A nanobody against the bacterial 10 kDa chaperonin

The starting design was a 121-residue nanobody that met its target, the bacterial 10 kDa chaperonin, with all three binding loops (CDR1 to CDR3) and part of its framework. All structures and outcomes here were computed, and none was measured.

Target sequence: MLEGKKILPNKILVKRVIIKKDRTDSGIIIPDMAEEVTFVGEVILVGDVPAKLQEPIKIGDRVMYPPRAFQKVRVDDIDYALLNYTDVLLFW

Starting design: QVQLVESGGGLVQAGGSLRLSCAASGFTVSSNVMHWYRQAPGKEREWVAAISVVFGNAHYADSVKGRFTISRDNAKNTVYLQMNSLKPEDTAVYYCNVEVPRGRDYIDAYWGQGTQVTVSS

Modelled complex:
């Protein structure tokens, strides 16, 4: 459990979410690559960040991030990804 | 209708440089994550570079760091890949890609047709 745990400023803790990447708006399947090239995660914890963003990243948001831009963090047999918030490509 | 058209590929000697262009239509490059990928003959398609929306930060695969630079020109709705110090192992078809979230659980991915880069020794 993450209760009582804190993360440093400028960090975001996410749990990876498996997102199906498909196709144009018609639902056509484009062949996947052998390796994932971007990951998507759900934000679990957000450290204190500078007020550079017009809208802050919040707990529960989806974030897209590069697969090599995180540290794996294991807590109570659950794997999380710890990111610098500046490595977030897009959130929604 | 989303379209991506790559150009700027060609034959170049090792140590040389090329600049690839990806002209986009149907969306704005500044509001979406833009990627470059490449695929060498007989190999799987691999990621090369991305430019983020949130901070405009560039991200690179280890194999190209320090040699390649991704950038964008919002007025031309175009993304570039400047490739310096080219090596024969950079020989590949280079693809532009955009990934657009649709709701919380889907991403629509769009690809260009690719542009061939051949680096001779």
């Amino acid at each position: 459990m993450l209760e009582g745990k804190k993360i440093l400023p400028n960090k975001i803790l996410v749990k990876r979410v498996i997102i199906k990447k498909d196709r144009t708006d018609s639902g056509i399947i484009i062949p996947d690559m052998a390796e994932e090239v971007t990951f998507v995660g759900e934000v679990i914890l957000v450290g204190d960040v500078p007020a550079k963003l017009q809208e802050p990243i919040k707990i529960g948001d989806r974030v897209m991030y590069p697969p090599r831009a995180f540290q794996k963090v294991r807590v109570d047999d659950i794997d999380y990804a710890l990111l610098n918030y500046t490595d977030v490509l897009l959130f929604w | 209708q989303v379209q991506l058209v790559e150009s700027g590929g060609g034959l170049v000697q090792a140590g040389g440089s090329l600049r690839l262009s990806c002209a986009a239509s149907g969306f704005t490059v500044s509001s979406n994550v833009m990627h470059w990928y490449r695929q060498a003959p007989g190999k799987e398609r691999e990621w090369v570079a991305a430019i983020s929306v949130v901070f405009g930060n560039a991200h690179y695969a280890d194999s190209v760091k320090g040699r390649f630079t991704i950038s964008r020109d919002n007025a031309k709705n175009t993304v570039y890949l400047q490739m310096n110090s080219l090596k024969p192992e950079d020989t590949a078809v280079y693809y532009c890609n955009v990934e657009v979230p649709r709701g919380r659980d889907y991403i629509d991915a769009y690809w260009g047709q690719g542009t061939q880069v051949t680096v001779s020794s």

Residues are numbered sequentially along each chain, not by an antibody scheme. Binder Val33, Val53 and Val54 covered a hydrophobic patch around target Leu89 and Leu90, and binder Phe55 rested against target Leu53, Tyr85 and Thr86. CDR3 paired its backbone with target Asp22 and reached target Arg62 and Trp92. Each round began from the best design so far, and substitutions were kept only where stated.

Round 1 changed valine 33 and valine 54 to aspartate, and predicted binding was much weaker. The valines had touched target Met64 and Val88 through Phe91, and the variant could not be placed reliably. Burying negative charges on this nonpolar surface was probably too costly.

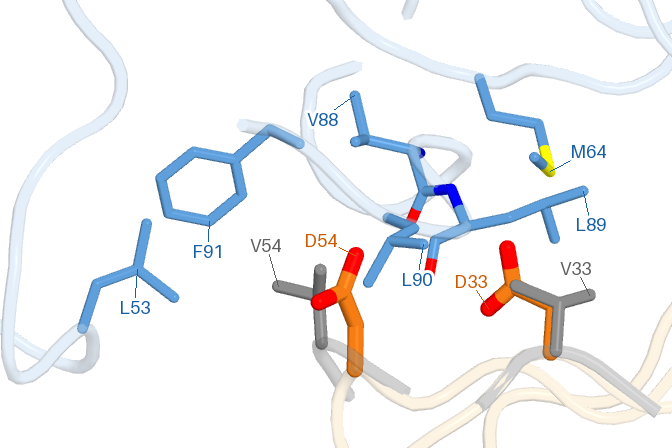
Valines 33 and 54 to aspartate, overlaid on the earlier pose, with old side chains gray, new ones orange and target residues, including Met64 and Leu90, blue. Throughout, dashed lines are the polar contacts of just the one model drawn; the discussion ignores those that don't recur across predictions.

Round 2 changed serine 52 to glycine, glycine 56 to aspartate and alanine 109 to valine, and predicted affinity was higher. Binder Val109 kept the backbone hydrogen bond to target Asp22, added one to target Thr24 and leaned on target Lys21, plausibly firming up the strand pairing. Binder Gly52 eased away from target Leu89, and position 56 still made no lasting contact. All three were kept.

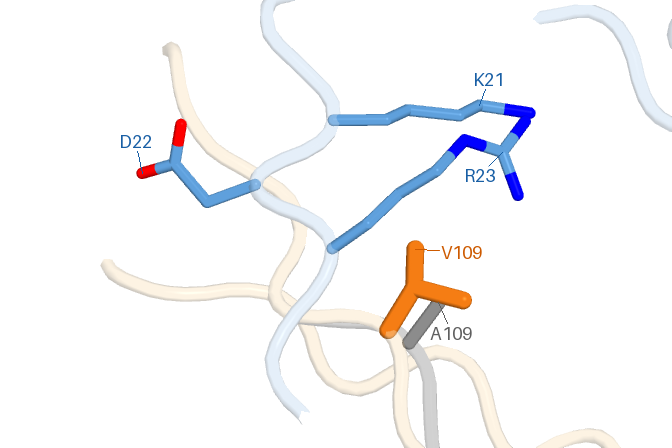
Alanine 109 to valine, beside target Lys21, Asp22 and Arg23.

In round 3, tyrosine 106 to leucine with valine 109 to glutamine was predicted to be neutral. The new side chains touched target Lys20 and Lys21 as the old ones had. The backbone pairing survived, suggesting that it did not require valine.

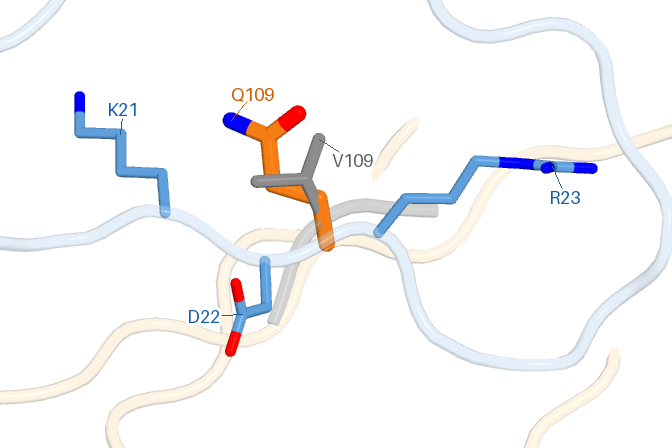
Valine 109 to glutamine, beside target Lys21, Asp22 and Arg23.

Round 4 changed histidine 35 to glutamate and proline 101 to valine, and predicted binding improved. The histidine had only grazed target Thr38, whereas glutamate, a good acceptor, hydrogen-bonded to it. Binder Val101 stayed against target Trp92 but left target Leu90, and binder Glu99 moved its salt bridge from target Lys21 to Lys20. Both substitutions were carried forward, their separate effects unknown.

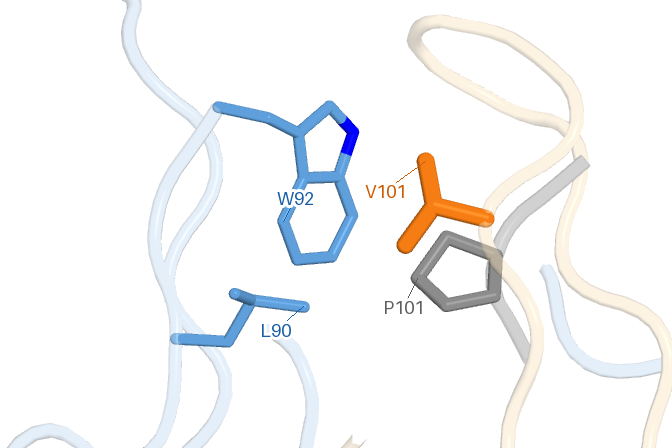
Proline 101 to valine, with target Leu90 and Trp92.

Round 5 combined phenylalanine 55 to proline, tyrosine 106 to glutamine and isoleucine 107 to valine, giving what was expected to be a much weaker binder. The nanobody shifted, with position 55 losing target Leu53, Tyr85 and Thr86, and position 107 losing its backbone bonds to target Ile19 and Lys21. Removing the aromatic ring may have unseated the interface.

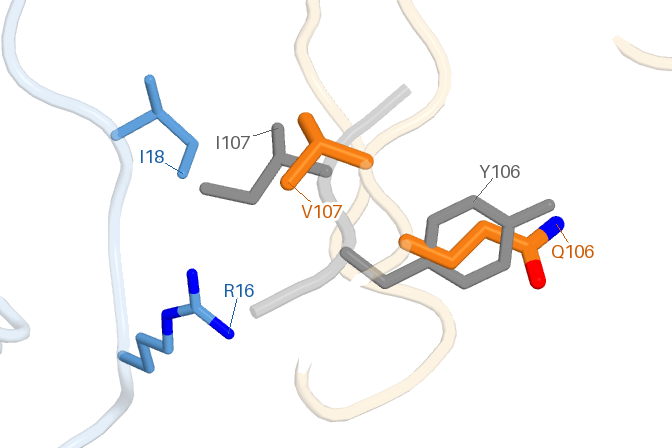
Isoleucine 107 to valine and tyrosine 106 to glutamine, near target Arg16 and Ile18, with the old binder overlaid on the new pose.

Round 6 paired phenylalanine 55 to proline with glutamate 99 to leucine, and predicted affinity was lower. Proline merely brushed target Val88 and Leu89, abandoning the surface the ring had covered. Leucine kept contact with target Met64 but gave up the salt bridge to target Lys20 and the hydrogen bond to target Thr38.

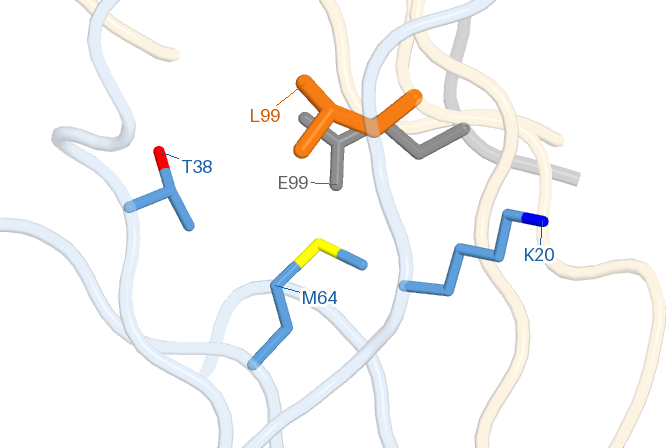
Glutamate 99 to leucine, with target Lys20, Thr38 and Met64.

In round 7, arginine 104 to threonine, aspartate 105 to tryptophan and tyrosine 106 to isoleucine sharply reduced predicted binding. The arginine's hydrogen bond to the backbone of target Gly60 and the aspartate's salt bridge to target Arg62 disappeared, and the binder moved. These polar links may have held CDR3 in position.

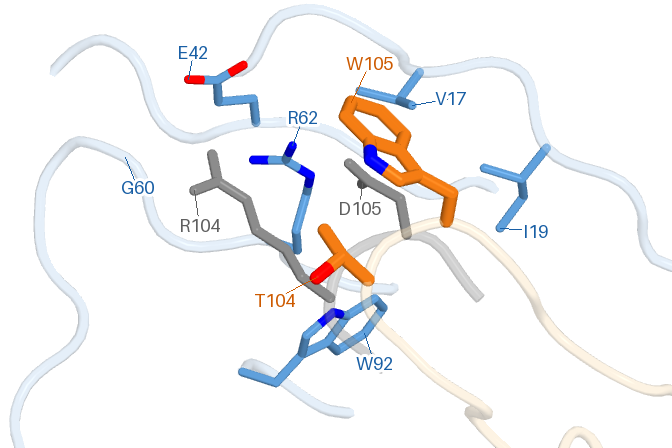
Arginine 104 to threonine and aspartate 105 to tryptophan, near target Gly60, Arg62 and Trp92.

Round 8 changed phenylalanine 55 to arginine, aspartate 105 to tryptophan and tyrosine 106 to proline, and predicted affinity was far lower. No dependable pose emerged. Losing both the ring against target Tyr85 and the charge facing target Arg62 could explain this, and proline may also have distorted the loop.

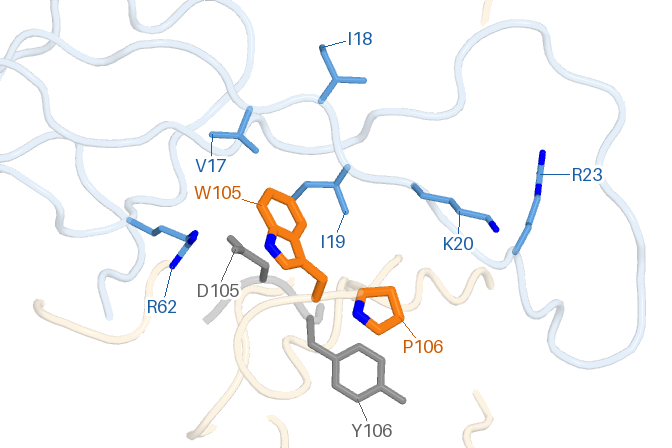
Aspartate 105 to tryptophan and tyrosine 106 to proline, near target Ile19, Arg23 and Arg62.

In round 9, phenylalanine 55 to proline with isoleucine 107 to valine was predicted to be strongly deleterious. The isoleucine had lain against target Ile19, Lys20 and Trp92, but the new pose was too uncertain for contacts to be compared. Proline 55, shared with rounds 5 and 6, was a likely contributor.

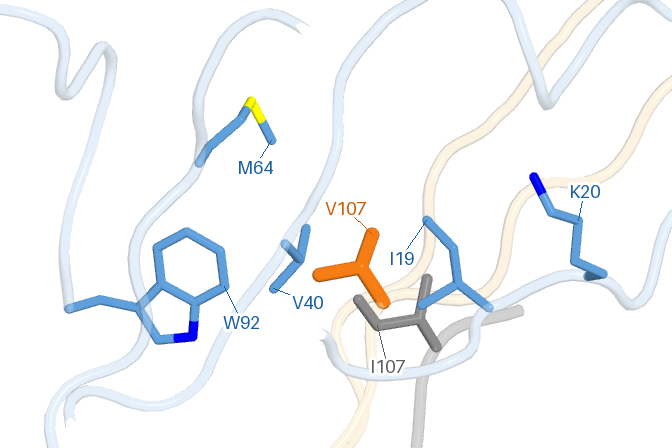
Isoleucine 107 to valine, among target Ile19, Lys20, Met64 and Trp92.

Round 10 changed glutamate 35 to aspartate, asparagine 57 to threonine and aspartate 108 to methionine, and predicted binding was weaker. Each removed a polar contact. The shorter acid apparently could not bond to target Thr38, threonine held the backbone of target Thr86 but not Val88, and uncharged methionine forfeited a salt bridge to target Arg23.

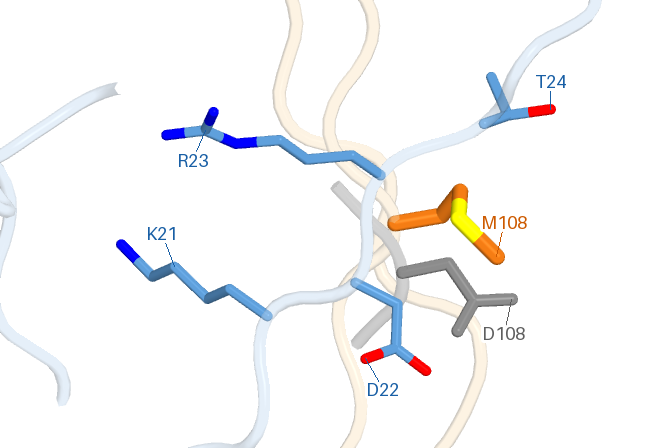
Aspartate 108 to methionine, beside target Asp22 and Arg23.

Round 11 combined glutamate 99 to leucine, tyrosine 106 to glutamine and isoleucine 107 to valine, and the variant was expected to be a stronger binder. Leucine shed the glutamate's polar contacts but stayed on target Met64. Valine kept the isoleucine's contacts and also reached that methionine, while glutamine remained peripheral. A more hydrophobic cover over target Met64 may have outweighed the lost salt bridge. All three were kept, and their success further implicated proline 55 in rounds 5, 6 and 9.

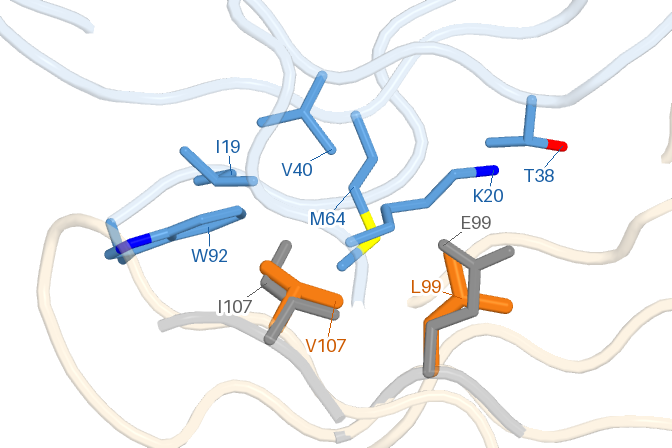
Isoleucine 107 to valine and glutamate 99 to leucine, around target Lys20, Met64 and Trp92.

In round 12, arginine 104 to glycine with glutamine 106 to tyrosine lowered predicted affinity. Glycine kept a backbone bond to target Trp92 but lost target Gly60 and Arg62, and binder Gly103 lost its own bond to that tryptophan. Since earlier best designs carried tyrosine 106, the missing arginine was the likelier cause.

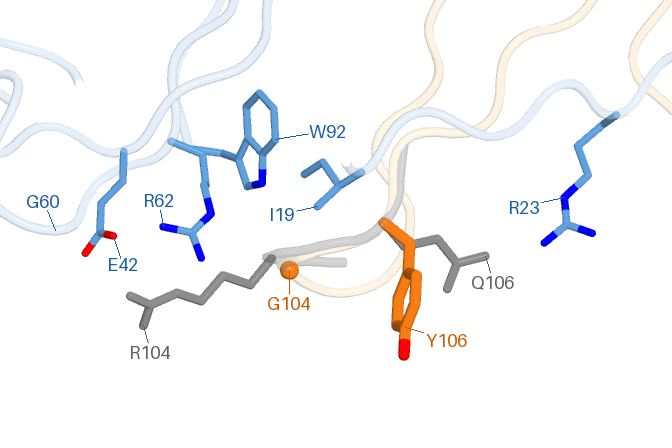
Arginine 104 to glycine and glutamine 106 to tyrosine, near target Ile19, Gly60 and Arg62.

Round 13 changed alanine 50 to valine, aspartate 105 to glutamate and tyrosine 110 to phenylalanine, leaving predicted binding essentially unchanged. Glutamate preserved the salt bridge to target Arg62, and phenylalanine still lay against target Arg23, as befits conservative substitutions. Valine's closer contact with target Leu89 brought no net gain.

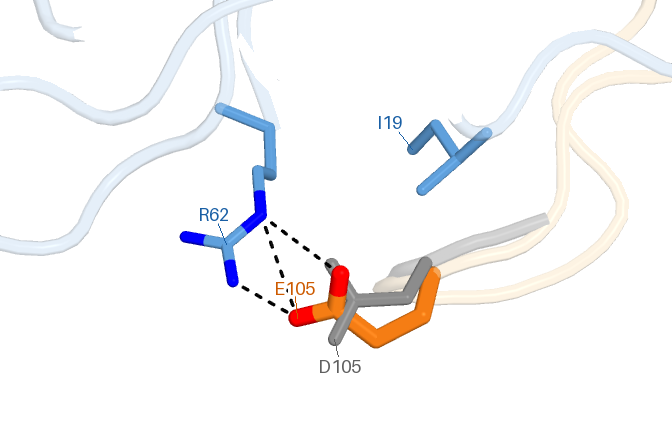
Aspartate 105 to glutamate, with target Ile19 and Arg62.

In round 14, histidine 59 to lysine, leucine 99 to tyrosine and arginine 104 to serine were together predicted to be deleterious. Lysine gained a salt bridge to target Asp87, but serine lost target Gly60 and Arg62. Binder Val107 also left target Met64, perhaps displaced by the bulky tyrosine.

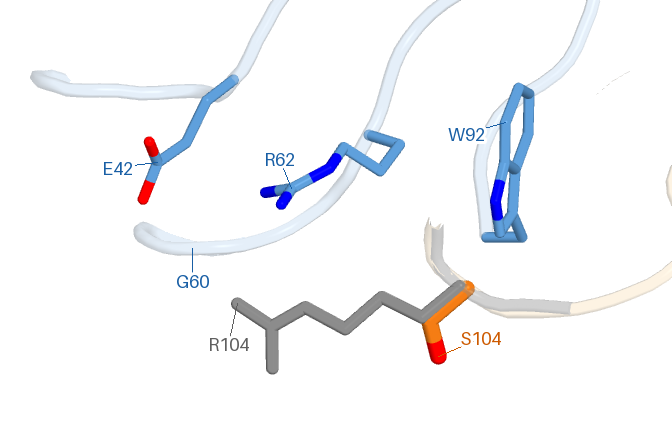
Arginine 104 to serine, near target Gly60, Arg62 and Trp92.

Round 15 changed alanine 50 to threonine and phenylalanine 55 to tyrosine, and predicted affinity was about the same. Threonine made fuller contact with target Leu89. Tyrosine covered target Leu53, Tyr85 and Thr86 as phenylalanine had, suggesting that either ring suited this surface.

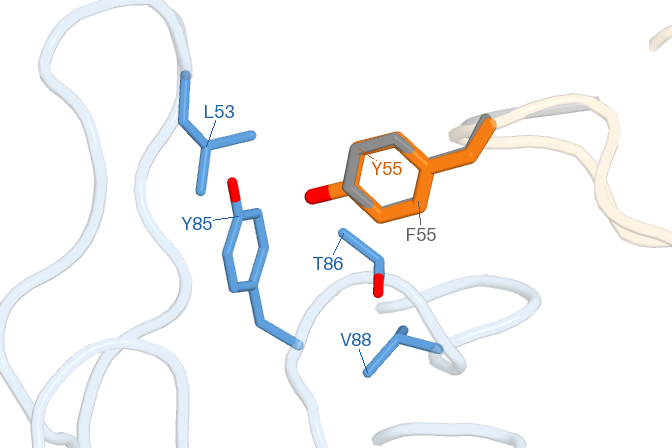
Phenylalanine 55 to tyrosine, with target Leu53, Tyr85 and Thr86.

In round 16, valine 33 to alanine, alanine 50 to arginine and aspartate 105 to tyrosine greatly reduced predicted binding. The variant had no reliable placement. Thinner cover over target Met64 and Leu90, a large charged group beside target Leu89 and loss of the acid facing target Arg62 could each have contributed.

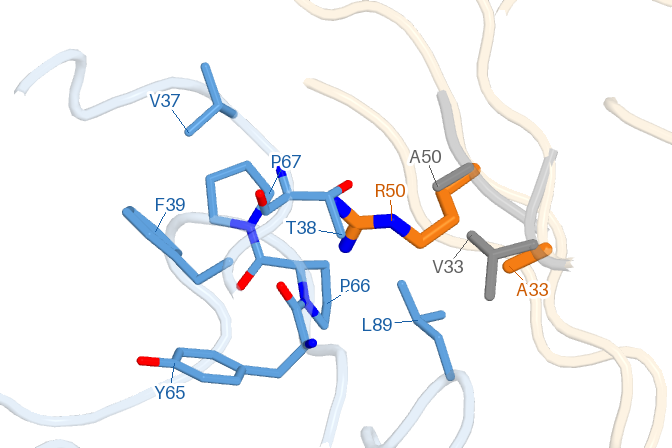
Valine 33 to alanine and alanine 50 to arginine, overlaid on the earlier pose near target Thr38, Pro66 and Leu89.

Round 17 changed glycine 52 to leucine, aspartate 105 to glutamate and tyrosine 110 to tryptophan, and predicted binding was far weaker. Glutamate kept its salt bridge, while tryptophan touched target Thr24 instead of Arg23. Leucine pressed on target Leu89, binder Val54 lost its backbone bond to that residue, and binder Val33 and Phe55 lost packing. Bulk at position 52 may have wedged CDR2 away.

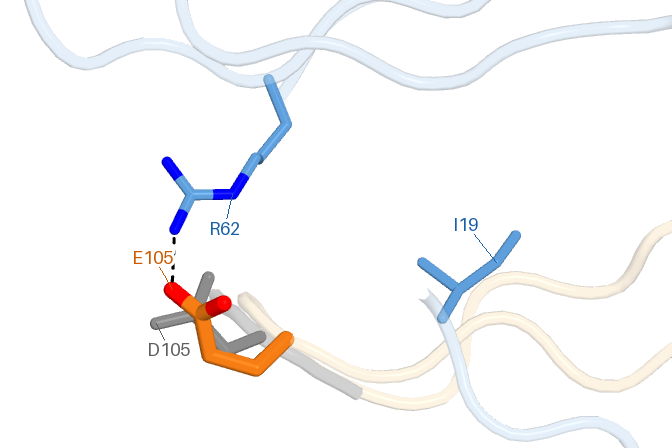
Aspartate 105 to glutamate, beside target Ile19 and Arg62.

Round 18 combined isoleucine 51 to leucine, leucine 99 to arginine and tyrosine 110 to aspartate, and the result was expected to be a weaker binder. Position 51 stayed marginal, arginine brought charge near nonpolar target Met64, and aspartate lost the ring's contact with target Arg23. Some framework contacts with target Ile28 and Ile30 also vanished, so no single cause stood out.

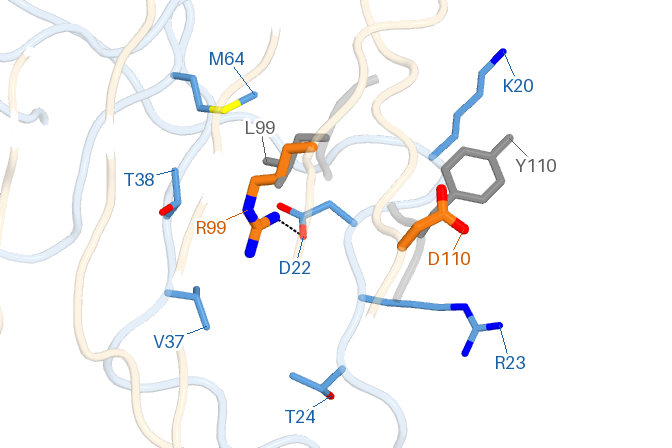
Leucine 99 to arginine and tyrosine 110 to aspartate, near target Arg23, Thr38 and Met64.

In round 19, valine 54 to phenylalanine, glutamine 106 to phenylalanine and tyrosine 110 to asparagine gave much lower predicted affinity. Binder Phe54, perhaps too large, kept target Phe91 but lost target Leu90 and the backbone bond to target Leu89. Asparagine bonded to target Thr24 but left target Arg23, and the same framework contacts were lost as in round 18.

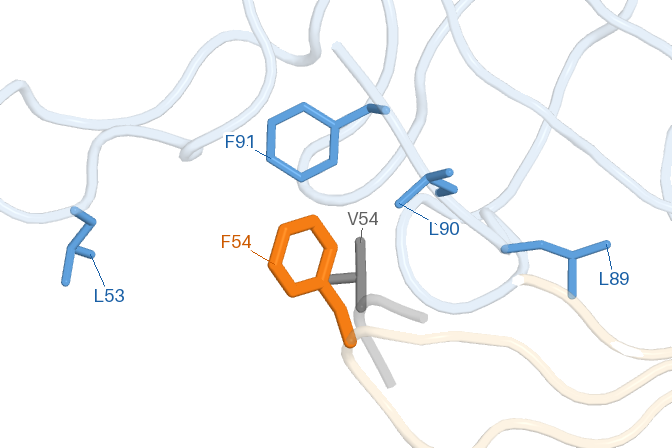
Valine 54 to phenylalanine, among target Leu89, Leu90 and Phe91.

The best design overall came from round 11 and was predicted to bind far more strongly than the start, with a confidently modelled interface. Its substituted residues were Glu35, Gly52, Asp56, Leu99, Val101, Gln106, Val107 and Val109.

Final design: QVQLVESGGGLVQAGGSLRLSCAASGFTVSSNVMEWYRQAPGKEREWVAAIGVVFDNAHYADSVKGRFTISRDNAKNTVYLQMNSLKPEDTAVYYCNVLVVRGRDQVDVYWGQGTQVTVSS

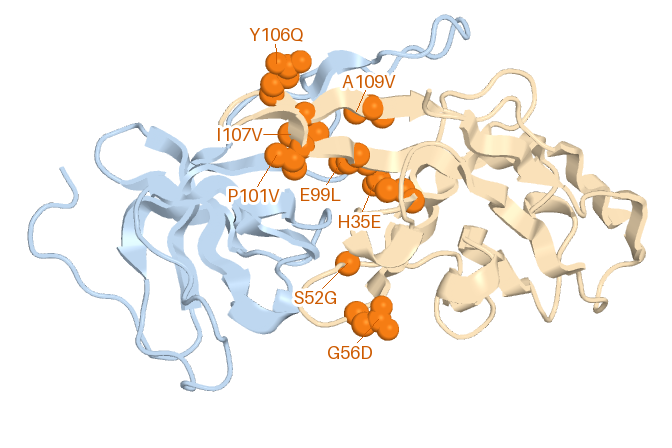
The final complex, with the target pale blue, the binder pale orange and side chains that differ from the start as orange spheres.

Although substitutions always came in groups, the predictions favored a consistent pattern. The binder paired its backbone with two target segments, using positions 53 and 54 at Leu89, and 107 and 109 along Ile19 to Arg23. Compact hydrophobic residues at 33, 54, 99 and 107 suited the surface around target Met64 and Leu89 to Trp92, together with a small residue at 52 and phenylalanine or tyrosine at 55 and 110. The favored polar residues were Glu35 for target Thr38, Asn57 for the backbone of target Thr86 and Val88, Arg104 for that of target Gly60, an acid at 105 for target Arg62, and Asp108 for target Arg23. The predictions disfavored designs with charge on the hydrophobic patch, bulk at 52 or 54, proline at 55, a short replacement for arginine 104 or an aromatic ring at 105.